Tuning a helical minibinder against an Mrr domain protein

The target is a protein containing a type IV restriction endonuclease Mrr domain. The site is formed mainly by a helix in the first half of the chain, another near the C-terminus, and the loops beside them.

Target sequence: MVYDLARVAELLHQRNTIDEQITQIIKRPVASGHLGEWIAAWVFDIELETSASTAAVDGRFLTGKLQGRTVNIKWYLKREGLLDMTTADVPDYYLVMTGPAGPAASSRGGSRLWRIDNVYLFDARQLLSDQLARGVKVGVASSVPQSWWKAAEIYPTANDAVLAVSREQAAMLALFRPR

Starting binder, 67 residues: MTRDERRDENQARRLLRRPMAPLVEEIIAAGGTIDDVAAAFAEPDFQRKLQRLEDDFLREQRRRRRR

Co-folded model of the target and the binder:
Amino acid sequence: MVYDLARVAELLHQRNTIDEQITQIIKRPVASGHLGEWIAAWVFDIELETSASTAAVDGRFLTGKLQGRTVNIKWYLKREGLLDMTTADVPDYYLVMTGPAGPAASSRGGSRLWRIDNVYLFDARQLLSDQLARGVKVGVASSVPQSWWKAAEIYPTANDAVLAVSREQAAMLALFRPR
Amino acid sequence: MTRDERRDENQARRLLRRPMAPLVEEIIAAGGTIDDVAAAFAEPDFQRKLQRLEDDFLREQRRRRRR
């Protein structure tokens, strides 16, 4: 009982030390957005944008069939079926990395693990058109059907040849799987 | 961080991918799996090699911009 407060304080100090080490590597504060952009840039050969005027565009693909196409990068620590979308300055693609599927019922007080279980690639303009056809309000936390997530999956199961995940890329993503 | 520094970091990441491809081919040819490749990427010696390459590249780019 008497050690609970001191134990939590010590664990937070250890966490702060780890976060600082990560910050030194990615050159940005630790947050799923910054870390997801850094990881995706590495894995998918994306040149990250730095201007606030490109807030809906995180970067551009440097190589491959998508070379030059714009992308907005998401990392959700749980795949809850929701996607943050924009109707202004729509990117060419959403590249979405997720942790495990499941409801967010325990997320209010539970820890969220930093892991990548799946990667999805959505044609952003087609997705917007399809969402509007469903009558879904597009914006923060827009609902996307499970079948559309399955159709957009590029890792670990490749369902579209537009962006084929190479063995090299799959091995990089595997670094972030649970052990 | 400046626009030039971010461009240098993007270029460094592309440079650092070059040693990865032959390692993937070597492991797969020996009958290894994607998990074996991931383990090889995580090896401290390989990570140190990548870190040295990145540090040398970024240091040289900063020197060139100040001349």
């Amino acid at each position: 009982m008497v050690y609970d407060l001191a134990r939590v304080a010590e664990l937070l100090h250890q966490r702060n030390t780890i976060d600082e080490q990560i910050t030194q590597i990615i050159k940005r504060p630790v947050a799923s957005g910054h870390l997801g952009e850094w990881i995706a840039a590495w894995v998918f050969d994306i040149e990250l944008e730095t201007s606030a005027s490109t807030a809906a565009v995180d970067g551009r693909f440097l190589t491959g069939k998508l070379q030059g196409r714009t992308v907005n990068i998401k990392w959700y620590l749980k795949r809850e079926g929701l996607l943050d979308m924009t109707t202004a300055d729509v990117p060419d693609y959403y590249l979405v990395m997720t942790g495990p599927a499941g409801p967010a019922a325990s997320s209010r007080g539970g820890s969220r693990l930093w892991r990548i279980d799946n990667v999805y690639l959505f044609d952003a303009r087609q997705l917007l058109s399809d969402q509007l056809a469903r009558g879904v309000k597009v914006g923060v936390a827009s609902s996307v059907p499970q079948s559309w997530w399955k159709a957009a999956e590029i890792y670990p199961t490749a369902n579209d040849a537009v962006l084929a995940v190479s063995r090299e890329q799959a091995a990089m993503l595997a670094l972030f799987r649970p052990r | 961080m400046t626009r030039d520094e971010r461009r240098d970091e993007n270029q460094a990441r592309r440079l650092l991918r070059r040693p990865m491809a032959p390692l993937v081919e070597e492991i797969i040819a020996a009958g290894g799996t994607i998990d074996d490749v991931a383990a090889a990427f995580a090896e401290p010696d390989f990570q140190r090699k990548l870190q040295r390459l990145e540090d040398d590249f970024l240091r040289e780019q900063r020197r060139r911009r100040r001349r």

All structures here are computed, and every verdict on binding is a prediction of interface quality that no experiment has checked. Each candidate is a mutation of the template, meaning the best design so far.

The first candidate is R14Y, in the binder's first helix, where Arg14 rests against the target's Leu62. It is predicted to impair binding severely. No reliable pose emerges; perhaps a rigid ring is a poor substitute for a flexible, charged chain.

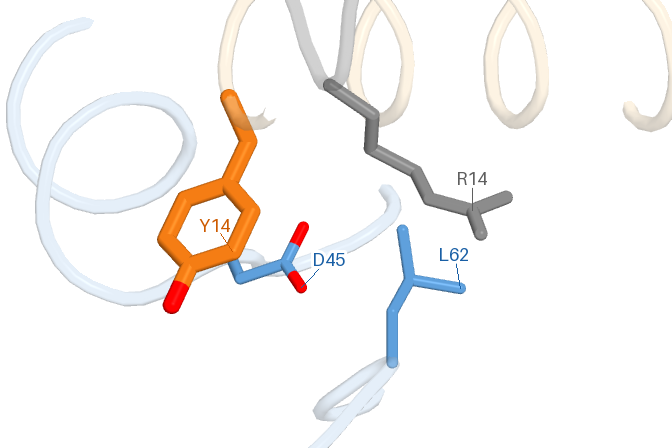
R14Y near target Asp45 and Leu62, with the old side chain in gray, the new one in orange and target residues in blue. Dashes in these pictures mark polar contacts in a single prediction; the text goes by what most predictions agree on, which may be fewer bonds.

F41H changes the second helix, where Phe41 lies against target Ala171 and Met172. The calculation strongly disfavors it and cannot place the binder with confidence. Histidine keeps a ring, but its polar nitrogens probably suit this greasy patch badly.

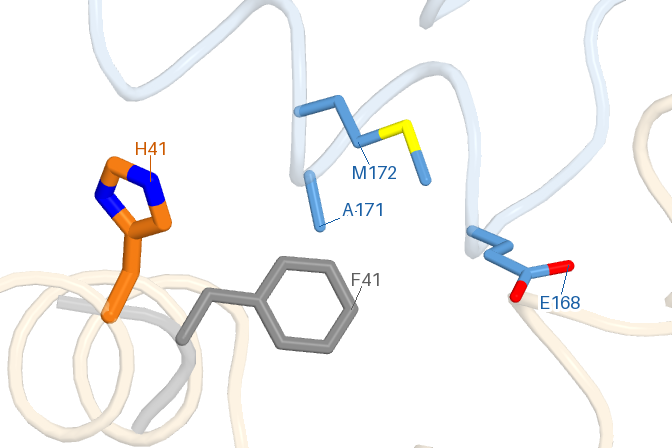
F41H with target Glu168, Ala171 and Met172.

R14W puts tryptophan in place of the arginine beside target Leu62. This candidate is far inferior by the score, and its pose is uncertain. A larger ring evidently does not replace whatever arginine supplies.

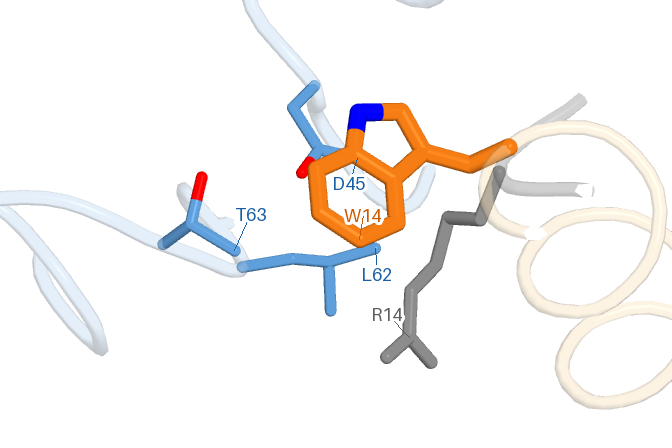
R14W with target Asp45, Leu62 and Thr63.

R14M offers the same target leucine a flexible, uncharged chain. It is predicted to be deleterious, though less so than the rings, and again lacks a trustworthy pose. All three replacements remove a positive charge, which may matter with target Asp45 nearby, while ring bulk may add to the cost.

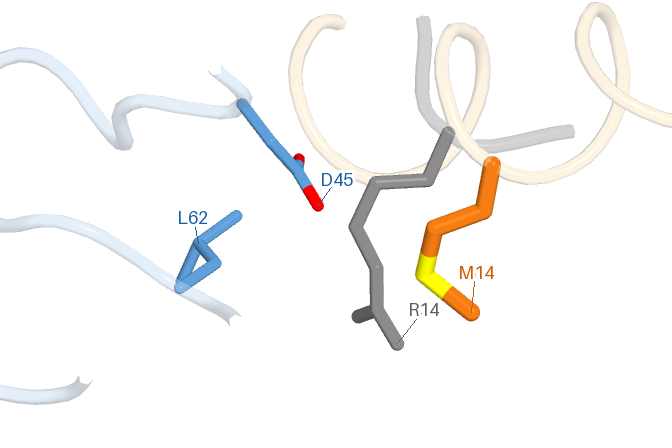
R14M beside target Asp45 and Leu62.

In the first helix, Leu16 leans on the target's Trp42, and L16G removes its side chain. The calculation disfavors this heavily, leaving the binding mode unresolved. Glycine gives up a hydrophobic contact and tends to loosen helices, and either could be responsible.

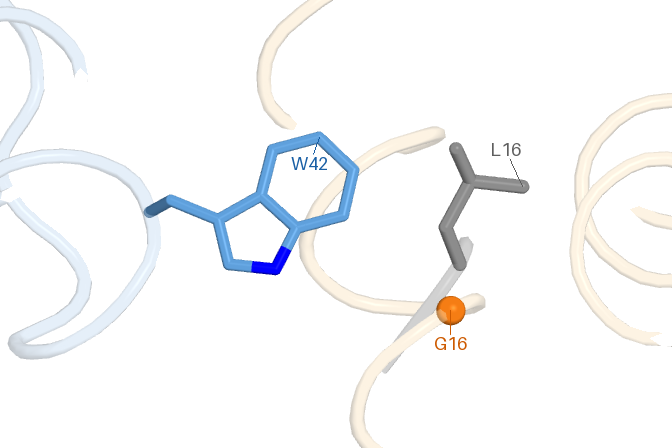
L16G and target Trp42.

One turn along, M20W enlarges a methionine that touches target Trp42, Glu168 and Met172. The mutation is predicted to be neutral, so Met20 stays. Tryptophan keeps Trp42 and Met172 and trades Glu168 for Leu175. Binder Phe41 also reaches target Leu175, while binder Ala38 loses target Ala171. There seems to be room for bulk, but no net reward.

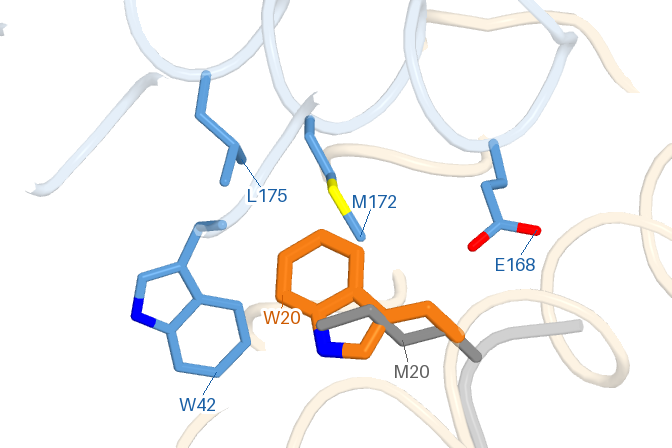
M20W among target Trp42, Glu168, Met172 and Leu175.

N10E alters a first-helix asparagine that sits against the target's Glu47. It is predicted to impair binding, and no dependable pose is found. Repulsion between neighboring carboxylates is a plausible cause.

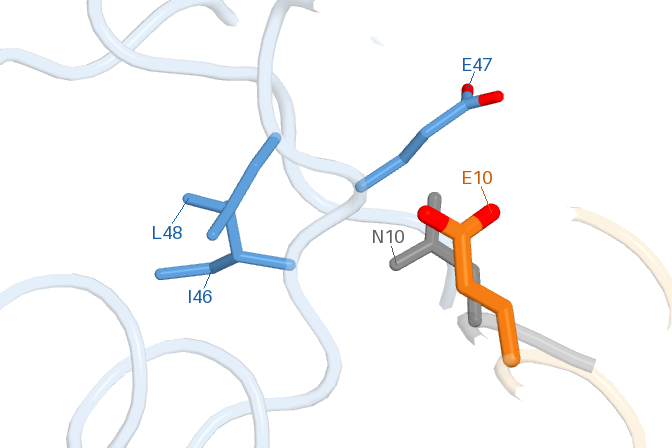
N10E with target Ile46, Glu47 and Leu48.

M20K brings lysine to the methionine's place among target Trp42, Glu168 and Met172. By the score it is much inferior, with no settled arrangement of the complex. Since tryptophan is tolerated, the likely trouble is burying a charge between hydrophobic side chains, even with a glutamate close by.

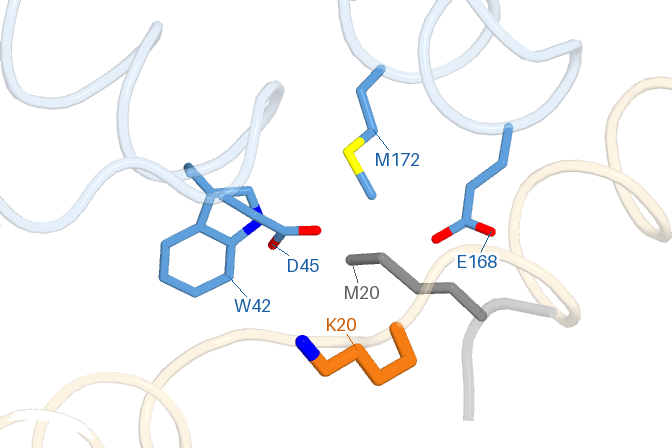
M20K with target Trp42, Asp45, Glu168 and Met172.

N10Y swaps the asparagine next to target Glu47 for tyrosine. This is predicted to improve binding, and the candidate becomes the template. Tyr10 keeps the Glu47 contact, extends to target Leu62 and hydrogen-bonds to the backbone of target Leu48. Elsewhere, binder Val24 picks up target Arg167, Arg14 lets go of target Leu62, and Arg17 loses its salt bridge to target Glu168. Tyrosine probably helps by offering a broad surface and a hydrogen bond without glutamate's charge.

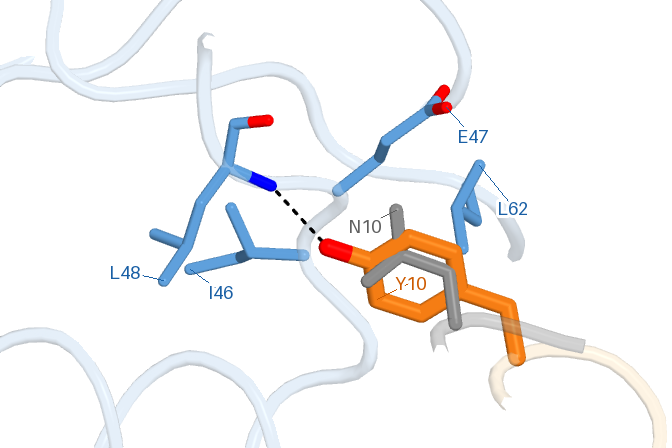
N10Y with target Ile46, Glu47, Leu48 and Leu62.

V37A trims a second-helix valine that contacts target Ala171. The calculation favors it, so Ala37 joins Tyr10 in the template. The alanine only grazes Ala171, while binder Ala21 gains target Glu168 and binder Ile28 loses target Arg167. These contacts do not clearly explain the gain, though alanine's preference for helices could contribute.

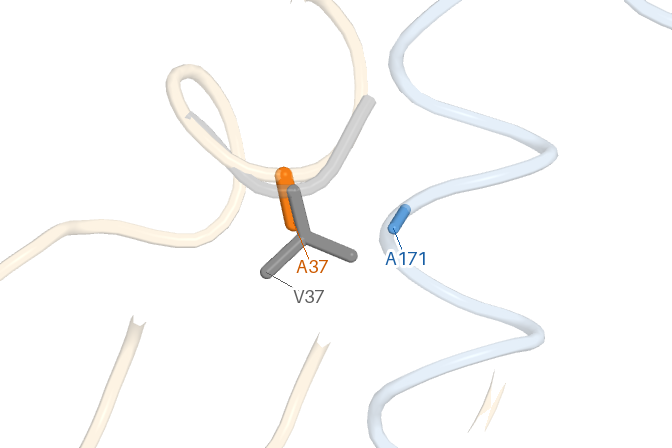
V37A facing target Ala171.

F41L replaces the ring against target Ala171 and Met172 with a branched aliphatic chain. The score is essentially unchanged, and Phe41 is retained. Leucine holds both contacts, with some reshuffling around it, including the return of the salt bridge from binder Arg17 to target Glu168. Taken with the histidine result, this suggests that hydrophobicity matters more here than aromaticity.

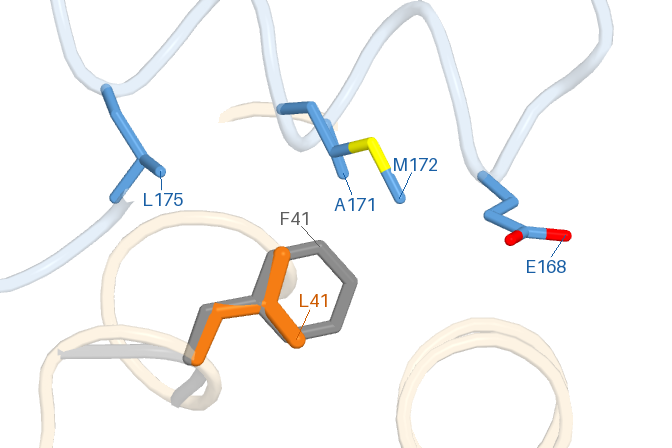
F41L with target Glu168, Ala171, Met172 and Leu175.

Val24, in the first helix, lies along target Arg167 and Glu168, and V24W makes it much larger. The mutation is predicted to be highly deleterious. The model finds no convincing pose, possibly because an indole cannot fit so close to the target helix.

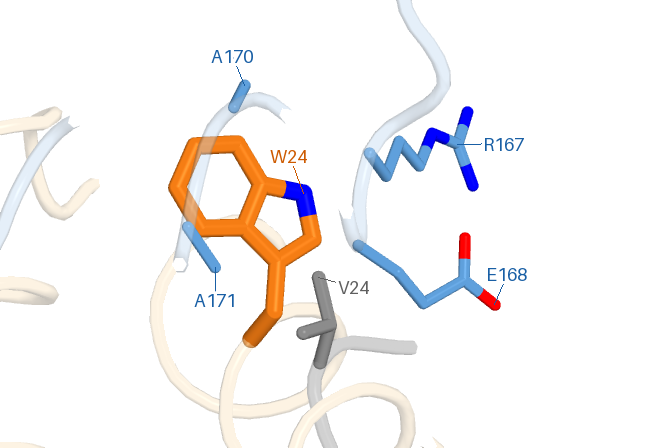
V24W with target Arg167, Glu168, Ala170 and Ala171.

A38V adds branching to a second-helix alanine now nestled against target Ala174 and Leu175. It is strongly disfavored by the calculation. The pose shifts, Val38 makes no lasting target contact, and binder Arg13 loses its hold on target Ala41 and its salt bridge to Asp45. A tight fit at position 38 would explain why a small addition is felt so far away.

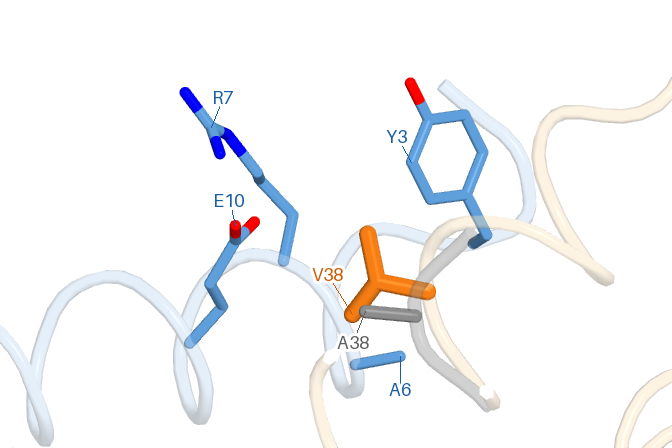
A38V, with the old binder overlaid on the new pose, and target Tyr3, Ala6, Arg7 and Glu10.

D35N neutralizes the second-helix aspartate that forms a salt bridge with target Arg177. Predicted binding is greatly impaired, and the binder's placement becomes doubtful. Asparagine is nearly the same size, which points to the charge as the important feature.

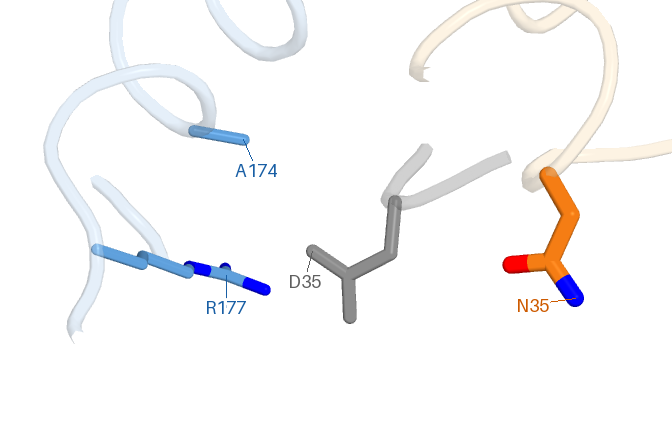
D35N with target Ala174 and Arg177.

A38M tries a longer, unbranched chain in place of the alanine against target Ala174 and Leu175. It proves far inferior by the score. The binder adopts a different pose, in which Met38 has no consistent target partner. As with valine, the likeliest problem is lack of room.

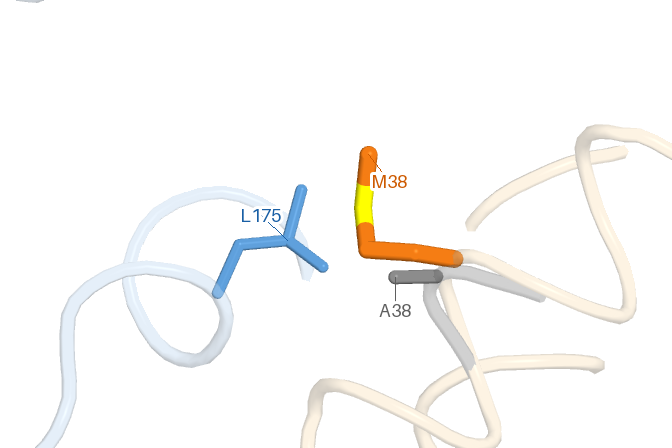
A38M, with the old binder overlaid on the new pose, and target Leu175.

A42L enlarges another second-helix alanine, one that only brushes target Ala6 and Leu175. It is predicted to be beneficial and is carried forward. Leu42 settles against Leu175, and binder Phe41 now reaches that residue too. The leucine appears to fill spare space at the edge of the hydrophobic patch.

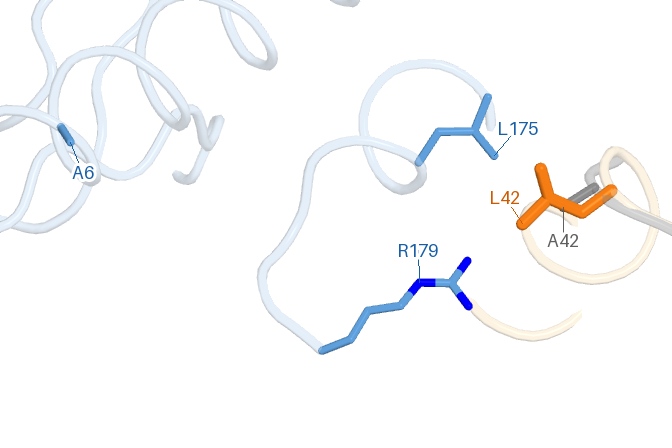
A42L with target Ala6, Leu175 and Arg179.

The best design overall combines N10Y, V37A and A42L. It is far superior to the start by the score, and its interface is predicted with confidence.

Final binder: MTRDERRDEYQARRLLRRPMAPLVEEIIAAGGTIDDAAAAFLEPDFQRKLQRLEDDFLREQRRRRRR

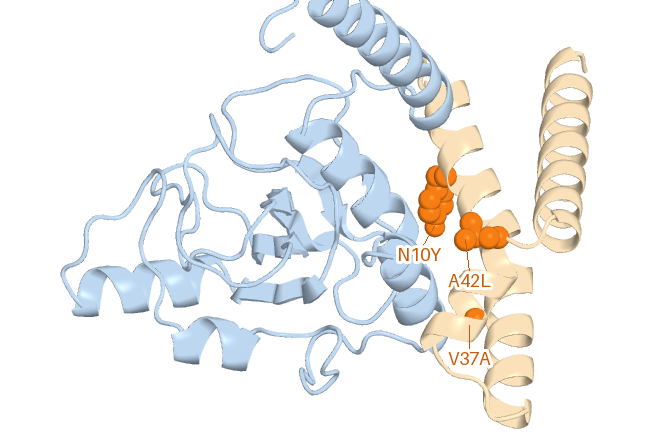
The final complex, with the target in pale blue, the binder in pale orange and the mutated side chains as orange spheres.

For this target, the predictions favor hydrophobic cover over Trp42, Ala171, Met172 and Leu175, supplied by binder positions 16, 20, 41 and 42. Leucine suits 16 and 42, methionine or tryptophan suits 20, and phenylalanine or leucine suits 41. Along the target's C-terminal helix, smaller side chains are preferred: alanine at binder positions 37 and 38, and valine over tryptophan at 24.

Around that core, the models favor keeping binder Asp35 paired with target Arg177, and arginine at binder position 14. Binder Arg13 and Arg17, never mutated, hydrogen-bond to the target backbone around Trp42. Tyrosine is favored at binder position 10, although its contacts are not evident in the final model. The changes to avoid in the binder, by these calculations, are glycine at 16, lysine at 20, histidine at 41, added bulk at 24 or 38, a negative charge at 10, and loss of charge at 14 or 35.